# Side-chain swaps in a nanobody directed at acyl-coenzyme A thioesterase THEM4

The target was acyl-coenzyme A thioesterase THEM4 from Mycobacteriales.

Target sequence: MAETLRDDGVVFSELSCPRKDEGGRNVAHGGWTAGVLDELVGHTLLLRGEFAVTGTLTVVFHKPVPVEVPLIAETHVLRREGRRVFVSAELRLAETRTILASAEATMVKRPEDHFDRHDKWLAEELKRPAD

Starting nanobody, numbered sequentially rather than by an antibody scheme: QVQLVESGGGLVQPGGSLRLSCVASGFGSRDTFDNWFRQAPGKEREFVAGVFSSDGRTYYADSVKGRFTVSRDDAKNTVYLQMNSLKPEDTGVYYCKRIRLSTGESLWGQGTQVTVSS

Computed backbone of the complex, before any changes:
């Protein structure tokens, strides 16, 4: 599985849904599709040397995503507003380019201590009495 | 000491090959994205290639796909960039970068010069 950062800034990927991620008969589980789209939007920033976490992800399922069939995906940066980066992704059949699913995401650039802050917050949260 | 150190750059004729190494110290390879960038004089730094430690999945800039190969040696905590069929357009300073995906912590190397010229 190889992915490419094209000269126009689009991240292009070739993939397929493995049988183990089947949800309905011969159809990818919706969670697999959403997870792939989330991963791809995050990779879009990593390839630019940026670290960000997903703030929002909206997935639209246009058609059933088949298992074990060649797919392509493309991502684009739509715009930037401060620490927020808006990214779109599309998942298509490789042969016909029929769109199967799409996503829009807000990616939020975070300082390097982001997960340290989460760990501290969780430790304190778990000490709190039940509300 | 926490650092990334690139080596293997040099002067080479068009069509030649070079292998760059990026040796990490004090920054292990668990759950990382390791990549190479390059910067030509007067241009912005651009992505060249990258590899995920978790599954070995690779990314390449379109301009180098088929000519360059990124790889890892976890025992040596080292990332390689094999560059074949080099062109004058590949000239620049090559930097490695490692990002630990679980923390967002990252580090750049100091760079190594690659010059492709007759």

All structures and effects on binding were computed rather than measured, and reflect how a predictive model judged each interface.

## Round 1: Arg57Gly, Ser102Lys and Thr103Leu

In the starting design, which served as the first parent, Arg57 of CDR2 formed salt bridges with target Glu3 and Glu39 and lay against target Met1. In CDR3, Ser102 grazed target Phe115, while Thr103 grazed target Glu112 and Phe115. With the three swaps, predicted binding fell sharply.

The variant could not be placed reliably on the target. Loss of the salt bridges was a plausible cause, although the CDR3 swaps may have contributed.

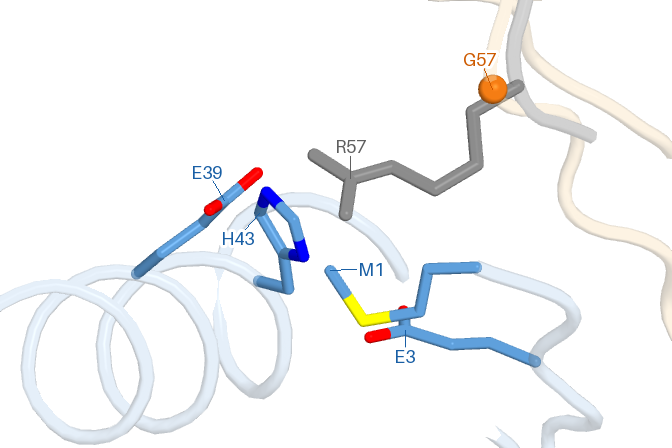
Binder Arg57Gly, with the old residue in gray, the new in orange, and target Met1, Glu3, Glu39 and His43 in blue. In every panel, a dashed line is a polar contact in that particular model; the text counts only contacts that most of the models share.

## Round 2: Ser102Tyr

Binder Ser102, which only brushed target Phe115, became tyrosine. Judged against the parent, the swap conferred diminished binding in the prediction.

No dependable pose emerged. The ring may have been too bulky for this part of CDR3, despite having an aromatic neighbor on the target.

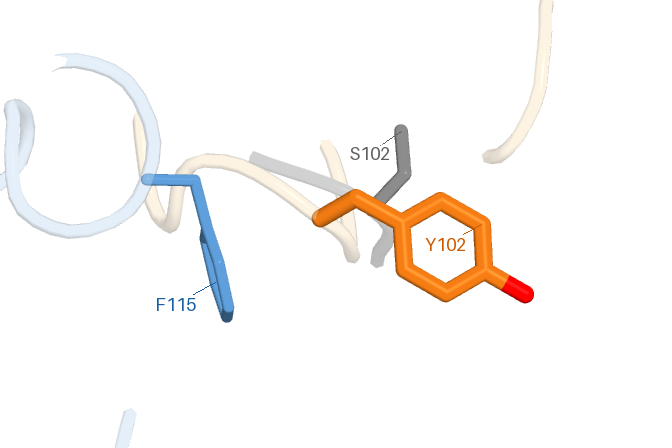
Binder Ser102Tyr beside target Phe115.

## Round 3: Gly104Ser

Gly104 of CDR3, in faint contact with target Phe51, Glu112 and Phe115, was exchanged for serine. Introducing this swap brought a steep decline in modelled binding.

The new contacts could not be established. So large an effect from so small a side chain suggested that the loop either had no spare room here or needed a backbone conformation most accessible to glycine.

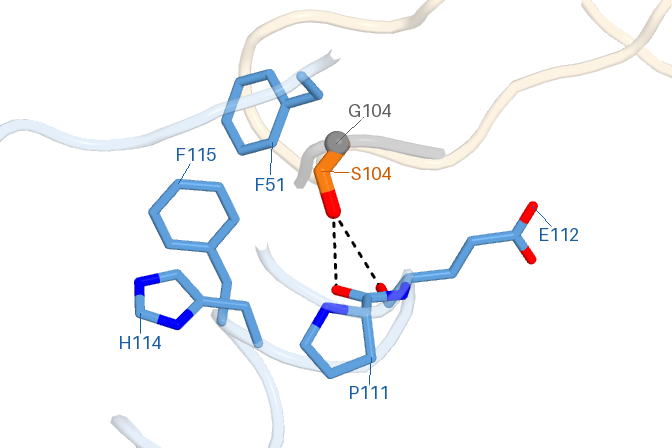
Binder Gly104Ser with target Phe51, Pro111, Glu112, His114 and Phe115.

## Round 4: Phe33Lys, Tyr59Thr and Leu101Met

Phe33 of CDR1 rested on target Leu46 and Leu47, and Leu101 of CDR3 also met Leu46. Tyr59 of CDR2 lay against target Glu3, Val11, His43 and Leu47, hydrogen bonding to Glu3 and His43. After these swaps, computed binding dropped far below that of the parent.

The complex had no trustworthy arrangement. Replacing aromatic rings with charged or small polar groups probably uncovered the target's leucines, but no single swap could be blamed.

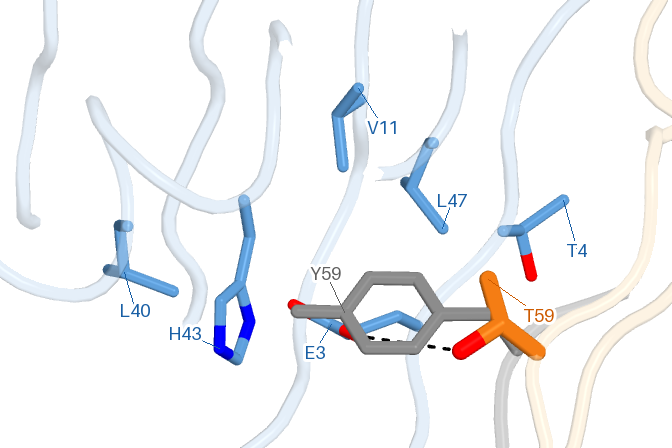
Binder Tyr59Thr among target Glu3, Thr4, Val11, Leu40, His43 and Leu47.

## Round 5: Tyr59Phe and Ser106Leu

Both swaps removed a hydroxyl group. Binder Tyr59 had hydrogen bonded to target Glu3 and His43, and Ser106 of CDR3 to target Glu112. Relative to the parent, the pair was predicted to weaken binding.

The pose was uncertain. Neither new side chain could form hydrogen bonds, so either might have left a polar target group without a partner.

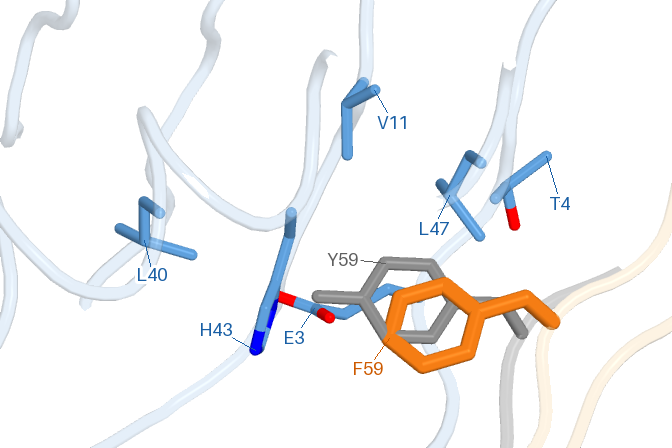
Binder Tyr59Phe among target Glu3, Thr4, Val11, Leu40, His43 and Leu47.

## Round 6: Phe33Met, Tyr59Asp and Leu101Phe

Between them, binder Phe33, Tyr59 and Leu101 covered target Leu46 and Leu47, with Tyr59 also reaching target Glu3, Val11 and His43. Introducing methionine, aspartate and phenylalanine produced a large decline in expected binding.

No reliable placement was found. Aspartate would have removed a broad ring and brought negative charge near target Glu3, a likely penalty that could not be separated from the other swaps.

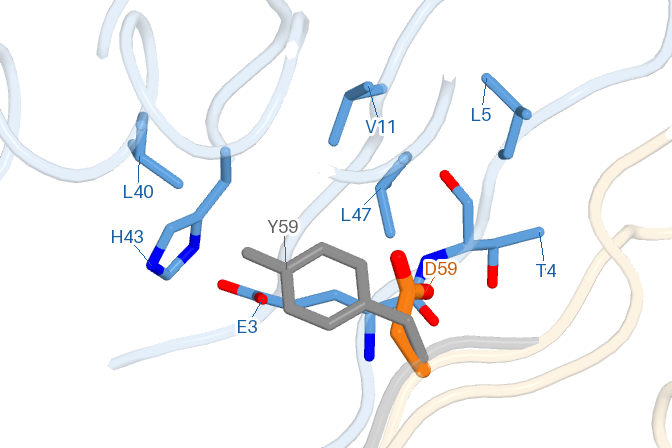
Binder Tyr59Asp, laid onto the parent's pose, with target Glu3, Thr4, Leu5, Val11, Leu40, His43 and Leu47.

## Round 7: Phe52Tyr

Phe52 of CDR2, which sat against the target's helical residues His43 and Leu46, became tyrosine. With this swap, predicted binding went down.

The resulting contacts were unresolved. Since the ring was preserved, the added hydroxyl may have been crowded or poorly positioned for a hydrogen bond.

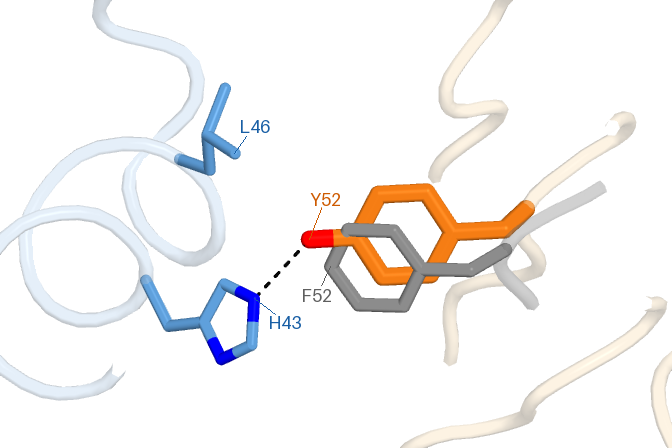
Binder Phe52Tyr beside target His43 and Leu46.

## Round 8: Gly104Ile

Binder Gly104, lightly touching target Phe51, Glu112 and Phe115, was this time replaced with isoleucine. Compared with the parent, the swap conferred greatly diminished binding in the model.

The variant had no well-defined pose. A hydrophobic residue had fared as poorly as serine, which pointed to space or backbone geometry rather than polarity.

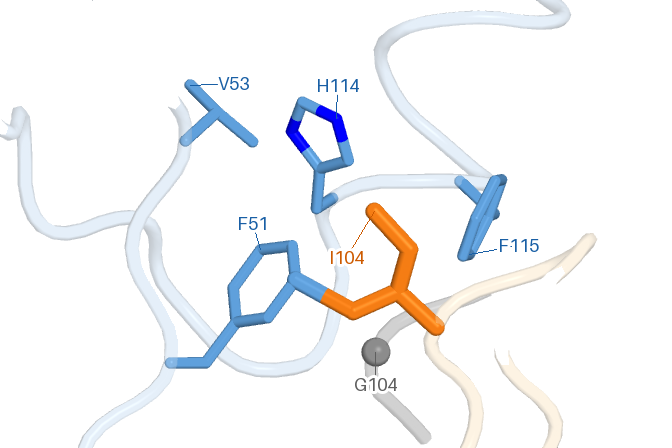
Binder Gly104Ile with target Phe51, Val53, His114 and Phe115.

## Round 9: Phe52Leu, Ile99Met and Glu105Ile

Binder Phe52 leaned on target His43 and Leu46. In CDR3, Ile99 just reached target Leu46, and Glu105 just reached target Glu112. Introducing the three swaps led to a decline in computed binding.

Without a credible pose, the contacts did not explain the result or identify the responsible swap.

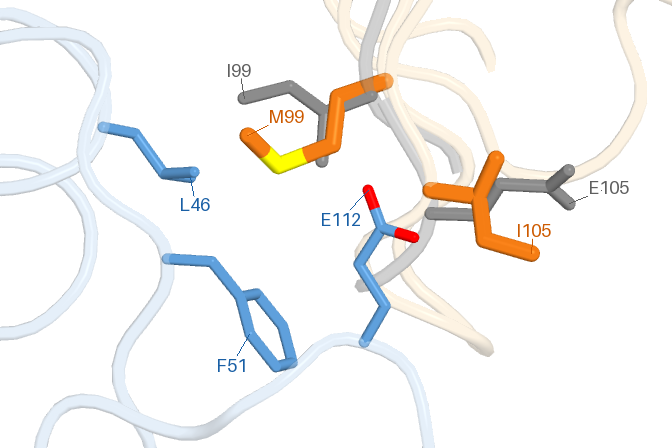
Binder Ile99Met and Glu105Ile with target Leu46, Phe51 and Glu112.

## Round 10: Phe33Val, Tyr59Arg and Ser106Tyr

Binder Phe33 covered target Leu46 and Leu47, and binder Tyr59 spanned target Glu3, Val11, His43 and Leu47. Ser106 of CDR3 hydrogen bonded to target Glu112. When all three were swapped, modelled binding fell steeply.

The placement was again unreliable. As in rounds 4 and 6, both aromatic rings had been removed, and their joint loss was the likeliest shared cause.

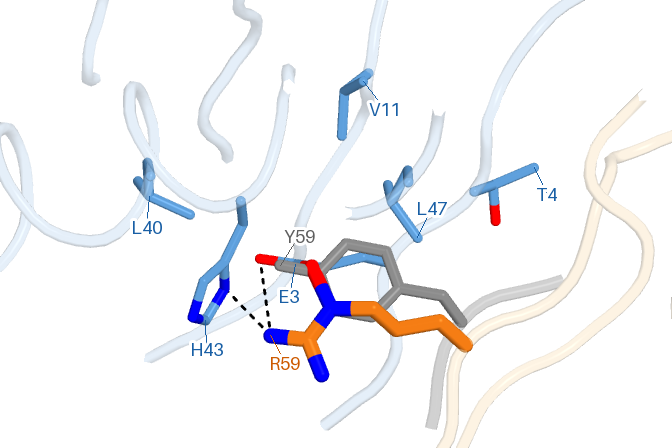
Binder Tyr59Arg among target Glu3, Thr4, Val11, Leu40, His43 and Leu47.

## Round 11: Ser106Asp

Binder Ser106, the hydrogen-bond partner of target Glu112, became aspartate. Judged against the parent, still the starting design, the swap conferred improved predicted binding, and the variant became the new parent.

Asp106 lost the hydrogen bond and placed its negative charge near that of target Glu112. Such a pairing is ordinarily unfavorable, so the contacts did not account for the gain.

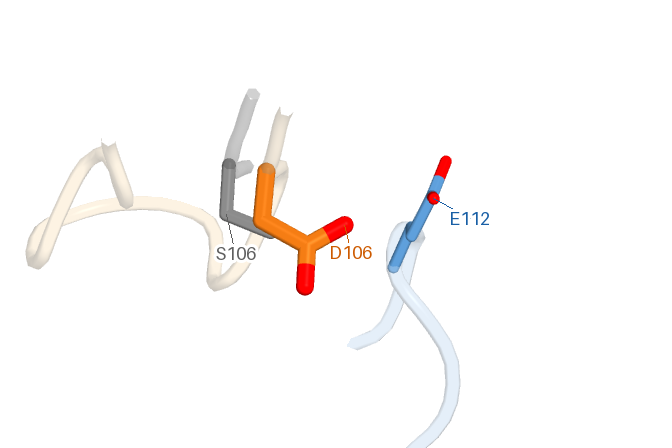
Binder Ser106Asp beside target Glu112.

## Round 12: Phe52Glu and Tyr59Trp

In the Asp106 parent, Phe52 rested on target His43 and Leu46. Binder Tyr59 contacted target Glu3, His43 and Leu47, hydrogen bonding to the first two. Introducing glutamate and tryptophan yielded an improvement in expected binding, and both swaps were carried forward.

Glu52 hydrogen bonded to target His43, although it lay near the like charge of target Glu39. Trp59 gave up the tyrosine's hydrogen bonds and spread over target Glu3, Val11, His43 and Leu47. Elsewhere, binder Phe33, Lys65 and Ile99 gained packing against target His43, Thr4 and Gly49, respectively. The larger ring may have filled the surface better while glutamate took over the bond to histidine, but neither swap was tested alone.

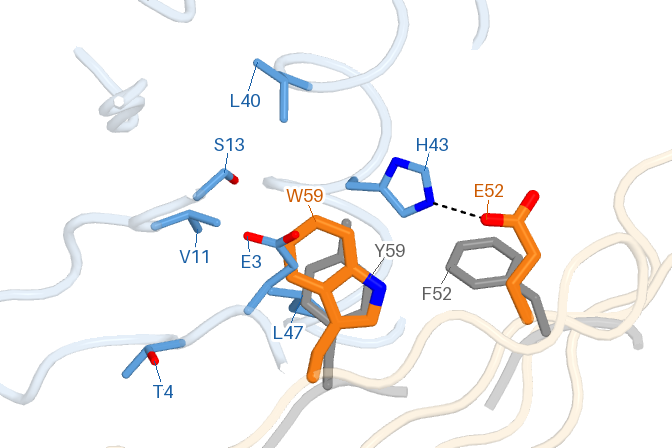
Binder Tyr59Trp and Phe52Glu with target Glu3, Thr4, Val11, Ser13, Leu40, His43 and Leu47.

## Round 13: Arg57Tyr and Ser102Asn

Binder Arg57 still formed salt bridges with target Glu3 and Glu39, and binder Ser102 skimmed target Phe115. With these swaps, predicted binding went down sharply.

No pose could be trusted. As in round 1, removal of a positive charge from an acidic patch was the probable cause, though position 102 had also changed on both occasions.

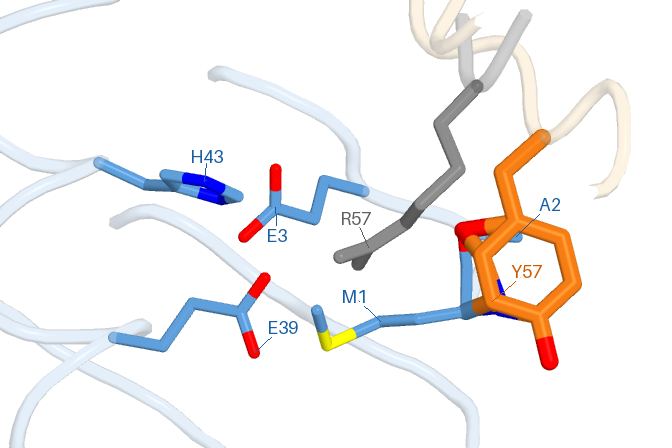
Binder Arg57Tyr with target Met1, Ala2, Glu3, Glu39 and His43.

## Round 14: Leu101Gln and Glu105Asp

In CDR3, Leu101 lay on target Leu46, and Glu105 sat near the similarly charged target Glu112. Against the parent, the pair conferred essentially no change in computed binding and was not retained.

Gln101 only grazed target Leu46, Phe51 and Phe115, Asp105 made no persistent target contact, and binder Ile99 gained packing against Leu46. That packing and reduced repulsion may have offset the loss of leucine, or neither position mattered much.

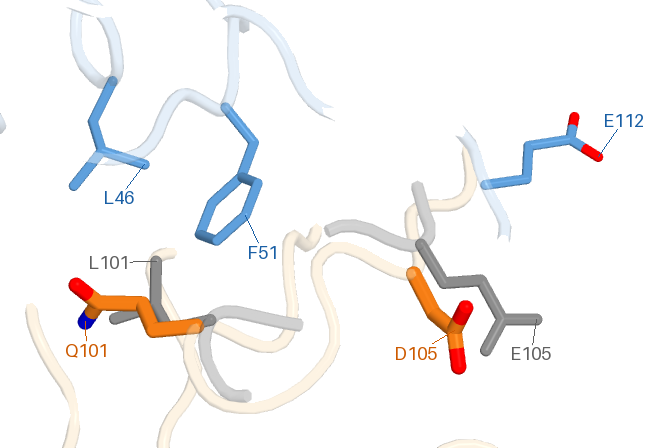
Binder Leu101Gln and Glu105Asp with target Leu46, Phe51 and Glu112.

## Round 15: Ser102Pro and Gly104Lys

Binder Ser102 and Gly104 made only glancing contact with target Phe115 and Phe51, respectively. Introducing proline and lysine caused a large decline in modelled binding.

The variant found no convincing placement. The result fitted the apparent need for glycine at position 104, although proline could also have distorted the loop.

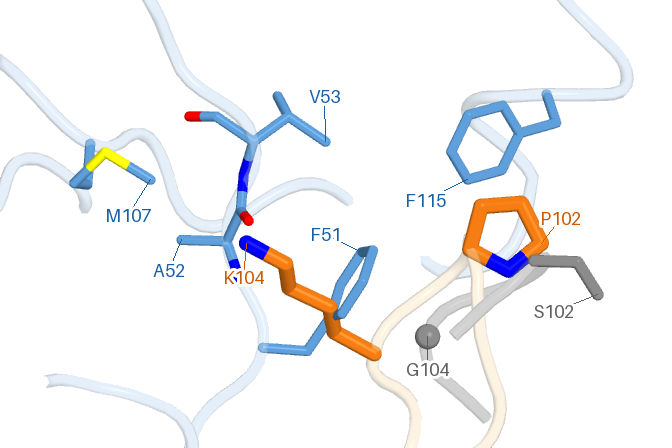
Binder Gly104Lys and Ser102Pro, laid onto the parent's pose, with target Phe51, Ala52, Val53, Met107 and Phe115.

## Round 16: Phe33Trp, Thr58Asn and Thr103Asp

Binder Phe33 lay across target His43, Leu46 and Leu47. Thr58 of CDR2 brushed target Glu3, and Thr103 of CDR3 brushed target Phe51, Glu112 and Phe115. With the three swaps, predicted binding went up, and all were kept.

Trp33 retained the same partners, Asn58 remained marginal, and Asp103 settled against target Phe115. Binder Asn35 gained packing against target Leu47, while Trp59 reached target Thr4 and hydrogen bonded to the backbone of target Phe12. In exchange, binder Glu52 lost its bond to target His43, Arg57 its salt bridge to target Glu39, and Asp62 its contact with target Thr4. Broader packing plausibly outweighed these losses, but the credit could not be assigned to one swap.

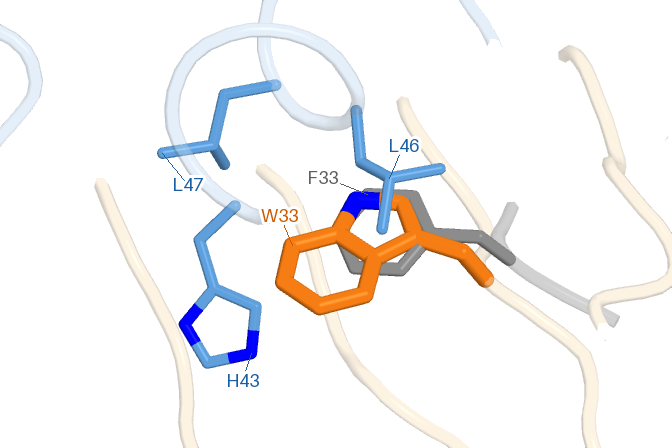
Binder Phe33Trp with target His43, Leu46 and Leu47.

## Phe33Trp, Phe52Glu, Thr58Asn, Tyr59Trp, Thr103Asp and Ser106Asp together

The best design combined the swaps from rounds 11, 12 and 16. Its interface was modelled with confidence, and it was predicted to bind far better than the starting nanobody.

Final sequence: QVQLVESGGGLVQPGGSLRLSCVASGFGSRDTWDNWFRQAPGKEREFVAGVESSDGRNWYADSVKGRFTVSRDDAKNTVYLQMNSLKPEDTGVYYCKRIRLSDGEDLWGQGTQVTVSS

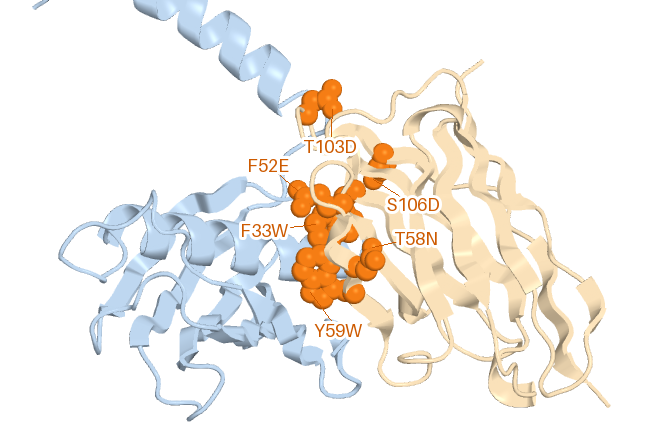
The final complex, with the target in pale blue, the binder in pale orange, and side chains that differ from the start as orange spheres.

Overall, the predictions favored large aromatic residues at binder positions 33 and 59, covering the target's helical patch of His43, Leu46 and Leu47, with tryptophan at both in the best design. They also favored keeping Arg57 opposite target Glu3 and, most clearly from single swaps, glycine at position 104. Aspartate was preferred to serine at 106 for reasons the contacts did not reveal, whereas Glu52, Asn58 and Asp103, like the tryptophans, were supported only in combination.

The nanobody's unvaried framework also carried part of the modelled interface. Its Phe37 and Phe47 together covered target Leu5, Leu47, Arg48 and Gly49, and its Tyr60 paired backbone to backbone with target Glu3 and Leu5. From CDR3, Lys97 bonded to the backbone of target Gly49, and Ile99 supplied hydrophobic packing nearby.

The predictions disfavored removing both rings at binder positions 33 and 59, combinations that discarded Arg57, every tested replacement of Gly104, and tyrosine at 52 or 102. Light contact with this target did not mean that a position was free to change.